# Fitting a nanobody to the ACB domain of ACBD5

How does a binder grip a surface that mixes exposed aromatic rings with polar groups? It must cover the rings while replacing the hydrogen bonds that the polar groups make with water. The helices and loops of this site, on the ACB domain of mouse acyl-CoA-binding domain-containing protein 5, pose that problem. All structures and outcomes here come from computer prediction, not from experiment.

Target: YETRFEAAVKVIQSLPKNGSFQPTNEMMLKFYSFYKQATEGPCKLSRPGFWDPIGRYKWDAWSSLGDMTKEEAMIAYVEEMKKIIETMPM

Starting nanobody: EVQLVESGGRLVRTGGSLRLSCAASGFPLPPHQKGWFRQAPGKEREVVAAINVETGSTWHADFVKGRFTISRDNAKNTVYLQMNSLKPEDTAVYYCAALVILRGLRPETYWGQGTQVTVSS

A model of the two together, with the target as the first chain:
């Protein structure tokens, strides 16, 4: 699962931003949260200030994963990538 | 052509009250949040209060908590700052700000020109 996770991260990072596929902010937050949980475990940071709504969205998404293990987060990242690839218009 | 226009800043005595208004228009997307910042001479600009435009959830800095209240009127695209129990330390230029979240999780903050609030002894 670590090898699959690393490959999935590369795929997501390589998706064209100017092509027919444009990830939504919600999709970006999902991948961010699984990536952070997979690499660093549960969120231990304080919630960012009110005038940092992006930081707050990221913190909320990561924190919502709770005690999800690094292994579970790696699997979730890969499964989410598969969903995106299967639904891409091409 | 984003425009934020503050009004209501003036000279007021210690212990007095003042209400600031900010009318805003011309945003490329509806703002996510609006707020008030202030900058006293020789100091960094600092956030005073903020409000989420959709939910109405508010935040106030500790140094103004219980004295200042942010509110909004979405029909008029206007945000207010009710300032009570004013102190000389509140003397500053007050700026209205609006934050838009663009695609790609890109925040962009727009600023007004500022309105001077002066609190005398």
């Amino acid at each position: 699962y670590e090898t699959r996770f690393e490959a999935a991260v590369k795929v997501i990072q390589s998706l064209p931003k100017n092509g027919s596929f444009q990830p939504t902010n919600e999709m970006m937050l999902k991948f961010y949260s699984f990536y952070k949980q997979a690499t660093e475990g549960p969120c231990k940071l304080s919630r960012p200030g009110f005038w940092d709504p992006i930081g707050r969205y990221k913190w909320d998404a990561w924190s919502s994963l709770g005690d999800m293990t690094k292994e579970e987060a790696m699997i979730a990242y890969v499964e989410e990538m598969k969903k995106i690839i299967e639904t891409m218009p091409m | 052509e984003v425009q934020l226009v503050e009004s209501g800043g003036r000279l007021v005595r210690t212990g007095g009250s003042l209400r600031l208004s900010c009318a805003a228009s011309g945003f490329p997307l509806p703002p996510h949040q609006k707020g008030w910042f202030r900058q006293a001479p020789g100091k960094e600009r600092e956030v005073v209060a903020a409000i989420n435009v959709e939910t109405g959830s508010t935040w106030h800095a500790d140094f103004v908590k219980g004295r200042f209240t942010i509110s909004r009127d979405n029909a008029k695209n206007t945000v207010y700052l009710q300032m009570n129990s004013l102190k000389p330390e509140d003397t500053a230029v007050y700026y209205c700000a609006a934050l838009v979240i663009l695609r790609g999780l890109r925040p962009e903050t727009y600023w007004g020109q500022g309105t001077q609030v002066t609190v005398s002894s």

Numbering runs sequentially along each chain, without an antibody scheme. Each mutant is made from and compared with the parent, the best design so far.

## 1. Arg103→Asn

Arg103→Asn, in CDR3, is predicted to be neutral. Arginine hydrogen-bonds to the backbone of target Gln22 and Pro23, whereas the shorter asparagine only grazes target Asn25. Those bonds seem to add little, perhaps because water satisfies the same groups. The parent stays.

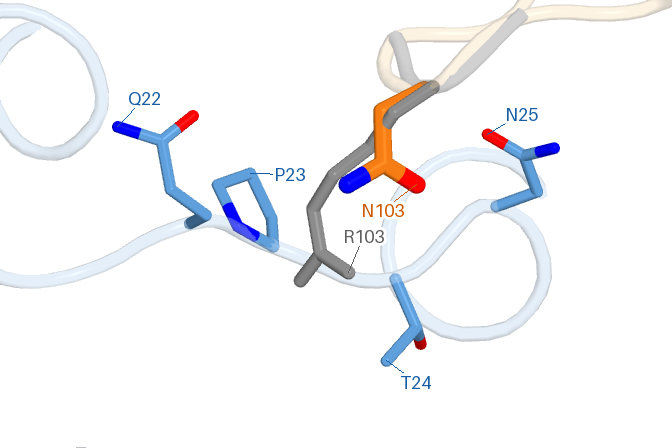
Arg103→Asn near target Gln22, Pro23 and Asn25, with the old side chain gray, the new one orange and target residues blue. In every panel, a dashed line is a polar contact in that particular model; the text goes by what most predictions agree on, which may be fewer bonds.

## 2. Ser57→Thr

With Ser57→Thr in CDR2, computed binding is essentially unchanged. Either small hydroxyl side chain just brushes target Phe50, so the added methyl apparently finds little to cover. Serine is retained.

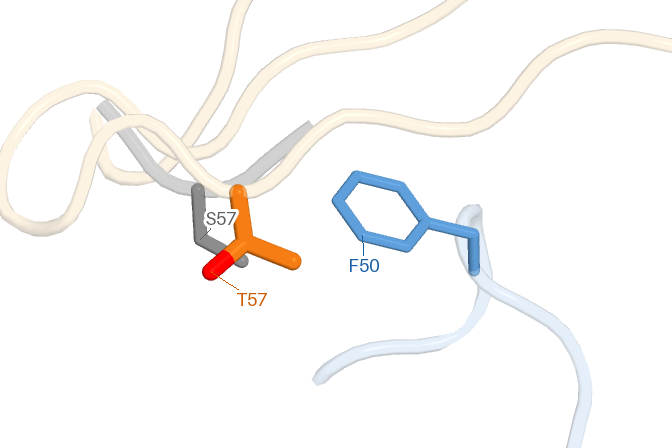
Ser57→Thr beside target Phe50.

## 3. Gln33→Leu and Gly104→Trp

The mutant combining Gln33→Leu in CDR1 and Gly104→Trp in CDR3 is predicted to bind better and becomes the parent. Leu33 gives up a hydrogen bond to the target's Phe50 backbone but still lies against Phe50, Trp51 and Pro53. Trp104 keeps glycine's backbone hydrogen bond to target Asn25, adds one to Gln22, and covers Lys17, Pro23 and Met28. The large ring plausibly buries unused surface, although neither mutation is tested alone.

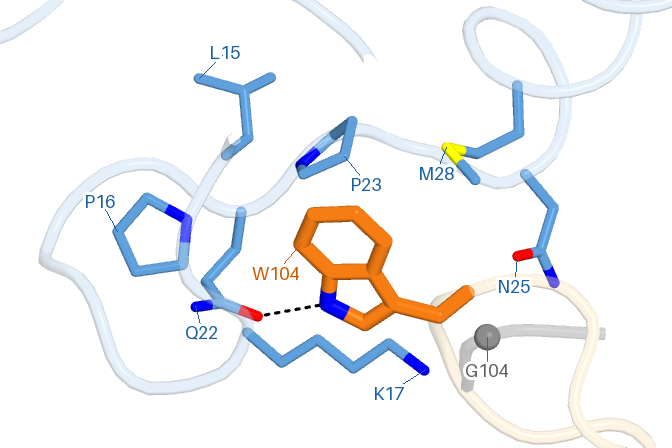
Gly104→Trp among target Lys17, Gln22, Pro23, Asn25 and Met28.

## 4. Ile101→Leu and Arg103→Gly

The modelled interface deteriorates sharply with Ile101→Leu and Arg103→Gly in CDR3, and both are dropped. Ile101 spans target Pro53, Ile54 and Tyr57, while leucine reaches only Ile54. Gly103 loses arginine's contact with target Gln22, and binder Leu102 loses its backbone hydrogen bond to target Asn25. Altered branching, glycine's flexibility or both may unsettle the loop.

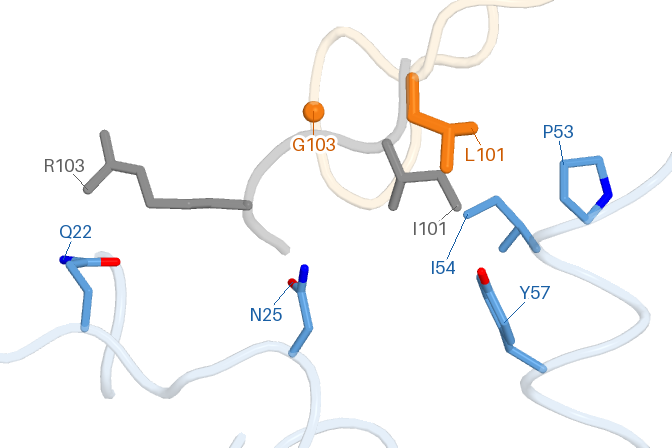
Ile101→Leu and Arg103→Gly with target Gln22, Pro53, Ile54 and Tyr57.

## 5. Lys34→Asn and Ile51→Thr

Together, Lys34→Asn in CDR1 and Ile51→Thr in CDR2 are predicted to be neutral, so the parent stands. Before and after, these positions merely skim target Trp51 and Phe50, respectively, which probably explains their tolerance.

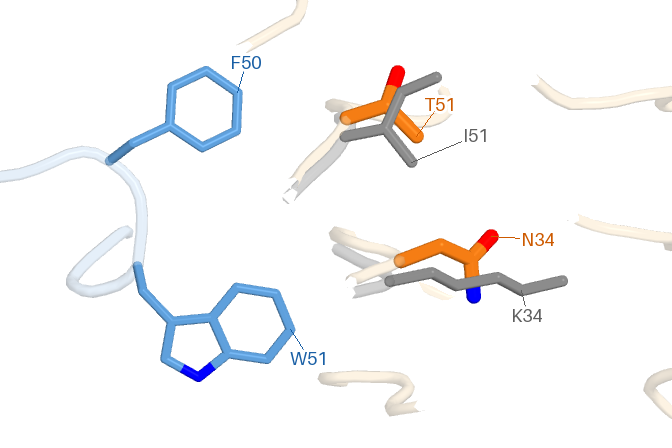
Lys34→Asn and Ile51→Thr near target Phe50 and Trp51.

## 6. Pro107→Asp

Computed binding goes up with Pro107→Asp in CDR3, which is carried forward. Both residues rest against target Ile54, and aspartate even brings a like charge near target Asp52, so the local contacts do not explain the gain. Elsewhere, binder Thr109 gains packing and a hydrogen bond with target Trp51, and binder Leu105 trades target Ile54 for Lys58, while binder His32 and Ile101 lose some packing. Removing proline's constraint may let the loop settle differently.

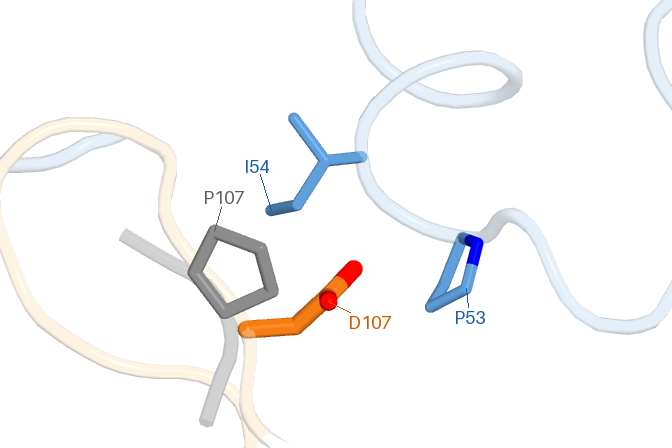
Pro107→Asp beside target Pro53 and Ile54.

## 7. Gly35→Ile and Leu99→Val

Gly35→Ile in CDR1 with Leu99→Val in CDR3 is expected to give a much weaker binder and is discarded. Leu99 lies against target Trp51 and Pro53, but neither new residue holds a stable contact. The nanobody shifts, and its Leu33 and Phe37 also leave Trp51. Added bulk at 35 or shorter reach at 99 could spoil the fit around that ring.

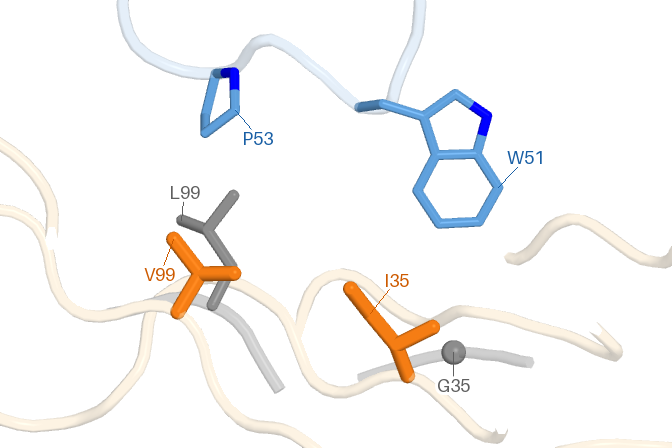
Gly35→Ile and Leu99→Val with target Trp51 and Pro53.

## 8. Leu29→Ile

Leu29→Ile in the binder's CDR1 leaves computed binding about level. Neither isomer makes lasting contact with the target, and the parent keeps leucine.

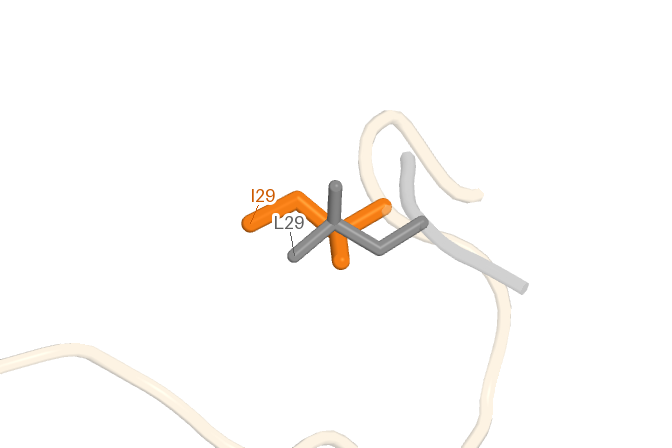
Leu29→Ile, with no target residue near enough to draw.

## 9. Leu99→Phe and Leu105→Ile

The CDR3 pair Leu99→Phe and Leu105→Ile is predicted to be strongly deleterious and is not kept. The mutant cannot be placed reliably, so its contacts are unknown. In the parent, Leu99 meets target Trp51 and Pro53, and Leu105 nestles among target Asn25, Met28, Leu29 and Lys58. Both replacements are hydrophobic, which suggests a problem of shape.

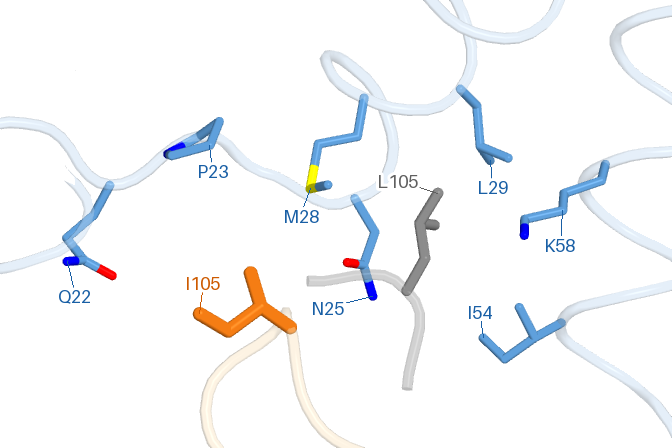
Leu105→Ile overlaid on the parent's pose, near target Asn25, Met28, Leu29 and Lys58.

## 10. Leu105→Arg and Thr109→Asn

Computed binding goes down steeply with Leu105→Arg and Thr109→Asn in CDR3, leaving the parent in place. Arg105 forfeits leucine's packing and puts a positive charge near target Lys58. Asn109 still hydrogen-bonds to target Trp51 but no longer presses against it. Repulsion and lost nonpolar contact may both contribute.

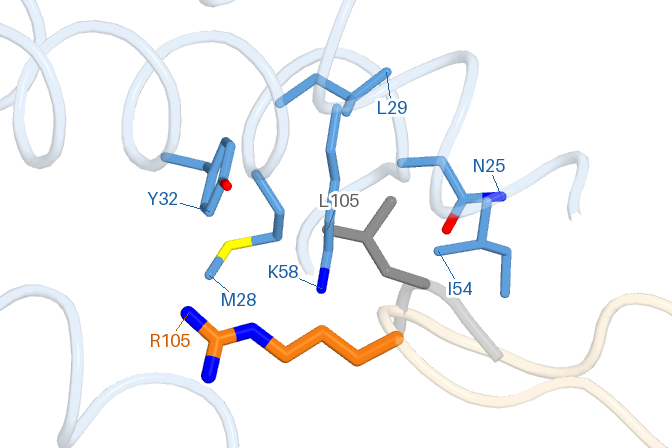
Leu105→Arg among target Asn25, Met28, Leu29 and Lys58.

## 11. Asp107→Trp and Thr109→Phe

With Asp107→Trp and Thr109→Phe, the nanobody is predicted to bind far worse, and neither is retained. Trp107 hardly reaches target Ile54, and Phe109 touches target Trp51 without threonine's hydrogen bond. Binder Ala97 and Leu99 lose Trp51, although binder Val47 gains it. The bulky rings appear to disturb the existing packing.

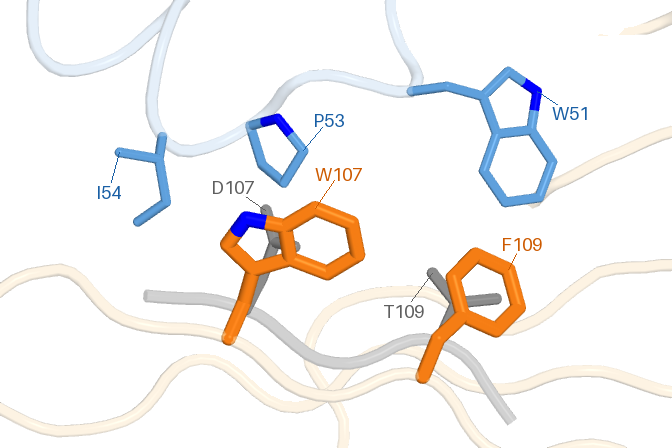
Asp107→Trp and Thr109→Phe with target Trp51, Pro53 and Ile54.

## 12. Thr109→Val

Thr109→Val alone is predicted to be highly deleterious, so threonine stays. Valine has nearly the same shape, with a methyl replacing the hydroxyl, yet no trustworthy binding arrangement emerges. The likely inference is that the hydroxyl matters in this parent, through the hydrogen bond to target Trp51.

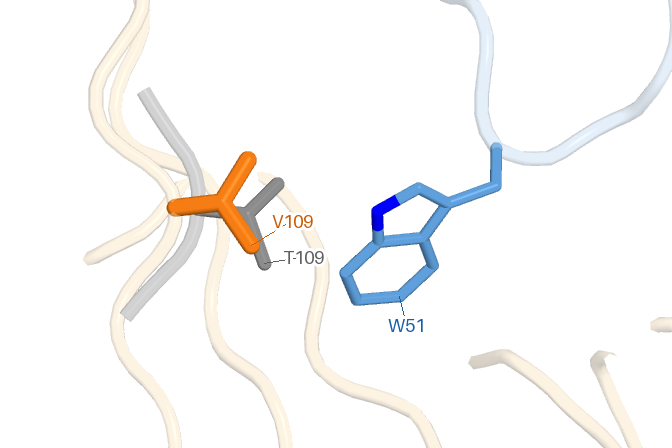
Thr109→Val overlaid on the parent's pose, beside target Trp51.

## 13. Leu29→Ile and Glu54→Lys

The modelled interface improves with Leu29→Ile in CDR1 and Glu54→Lys in CDR2, making this mutant the parent. Neither position steadily touches the target, before or after, though binder Trp104 now also reaches target Leu15. Since Leu29→Ile alone is neutral on the same parent, the charge reversal is the likelier contributor, but the contacts do not show how.

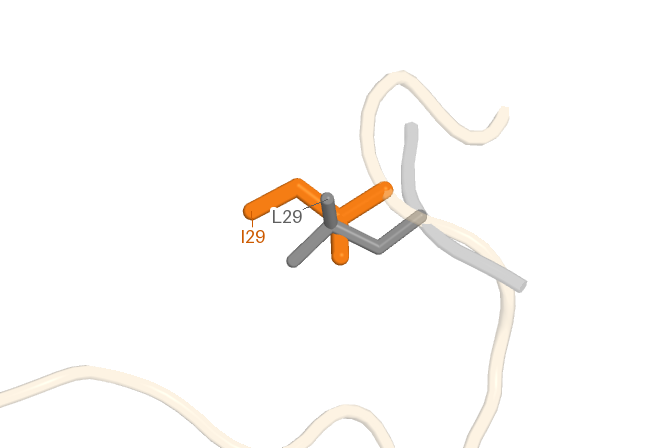
Leu29→Ile, with no target residue within drawing range.

## 14. His32→Met and Ala97→Leu

A much weaker binder is expected from His32→Met in CDR1 with Ala97→Leu in CDR3, and the parent stands. Met32 keeps target Pro53 and adds Tyr57. Leu97 still meets target Trp51, but binder Thr109 loses both its packing and its hydrogen bond there. The larger leucine may crowd threonine out, though the two mutations cannot be separated.

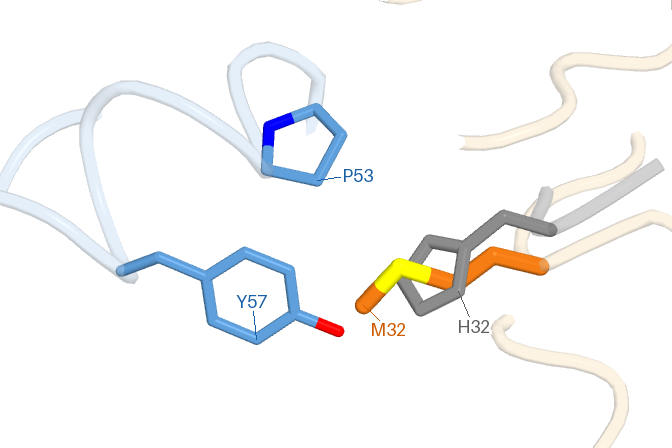
His32→Met beside target Pro53 and Tyr57.

## 15. Ala97→Gln and Trp104→Thr

The mutant carrying Ala97→Gln and Trp104→Thr is predicted to bind far worse and is set aside. Its placement is too uncertain to assign contacts. Glutamine puts polar bulk where alanine meets target Trp51, and threonine is probably too small to replace tryptophan across target Leu15, Pro16, Lys17, Pro23 and Met28. Either could be responsible.

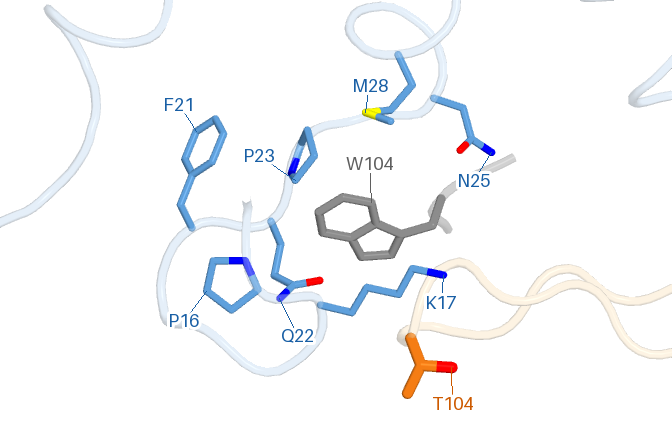
Trp104→Thr overlaid on the parent's pose, near target Pro16, Lys17, Pro23 and Met28.

## 16. Asn52→Arg and Ile101→His

Computed binding goes down with Asn52→Arg in CDR2 and Ile101→His in CDR3, so neither is adopted. Arg52 makes fuller contact with target Phe50 but approaches target Arg56. His101 keeps isoleucine's partners and adds a hydrogen bond to target Tyr57. Charge repulsion or the cost of burying a polar ring may outweigh these additions.

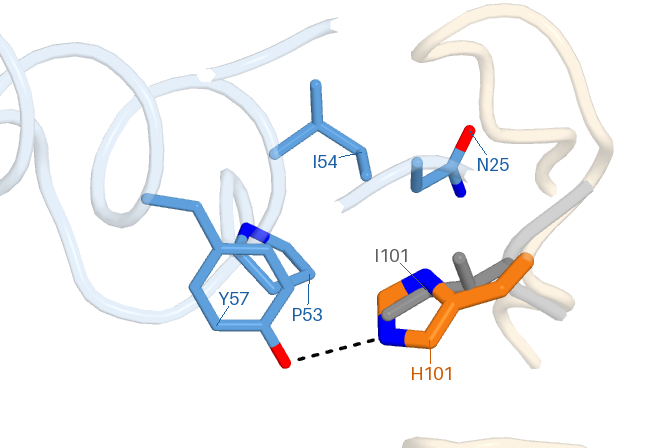
Ile101→His with target Pro53, Ile54 and Tyr57.

## What this target wants

The best design of the series carries Leu29→Ile, Gln33→Leu, Glu54→Lys, Gly104→Trp and Pro107→Asp. It is predicted to bind far better than the start, with a confidently modelled interface.

Final nanobody: EVQLVESGGRLVRTGGSLRLSCAASGFPIPPHLKGWFRQAPGKEREVVAAINVKTGSTWHADFVKGRFTISRDNAKNTVYLQMNSLKPEDTAVYYCAALVILRWLRDETYWGQGTQVTVSS

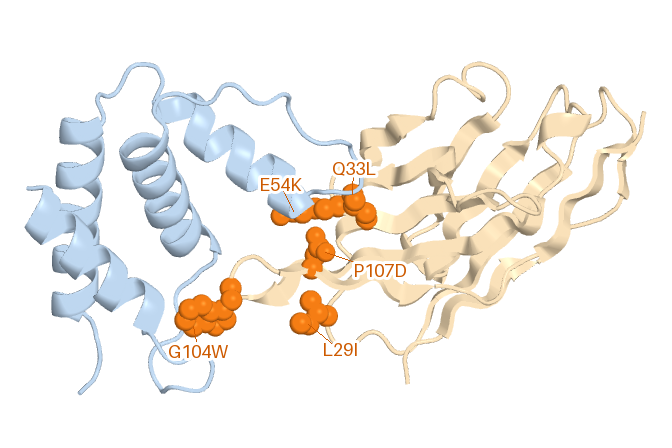
The final complex, with the target pale blue, the binder pale orange and side chains that differ from the start as orange spheres.

The predictions favor a close, largely nonpolar fit around target Phe50, Trp51 and Pro53, supplied by binder Leu33, Phe37, Ala50, Trp59, Ala97 and Leu99. Position 97 appears best kept small, and position 109 suits threonine, which both touches and hydrogen-bonds to Trp51.

Along CDR3, the favored design has Ile101 across target Pro53, Ile54 and Tyr57, a broad aromatic at 104 over the target loop from Leu15 to Pro23, and Leu105 against target Met28 and Leu29. The binder backbone at 102, 104 and 105 hydrogen-bonds to target Asn25. Aspartate is preferred to proline at binder position 107, and probably lysine to glutamate at 54, for reasons that seem indirect.

The predictions disfavor removing the hydroxyl at 109. With less certainty, because the evidence comes from paired mutations, they also argue against crowding target Trp51, reshaping the aliphatic side chains at binder positions 99, 101 and 105, and placing positive charge near target Arg56 or Lys58.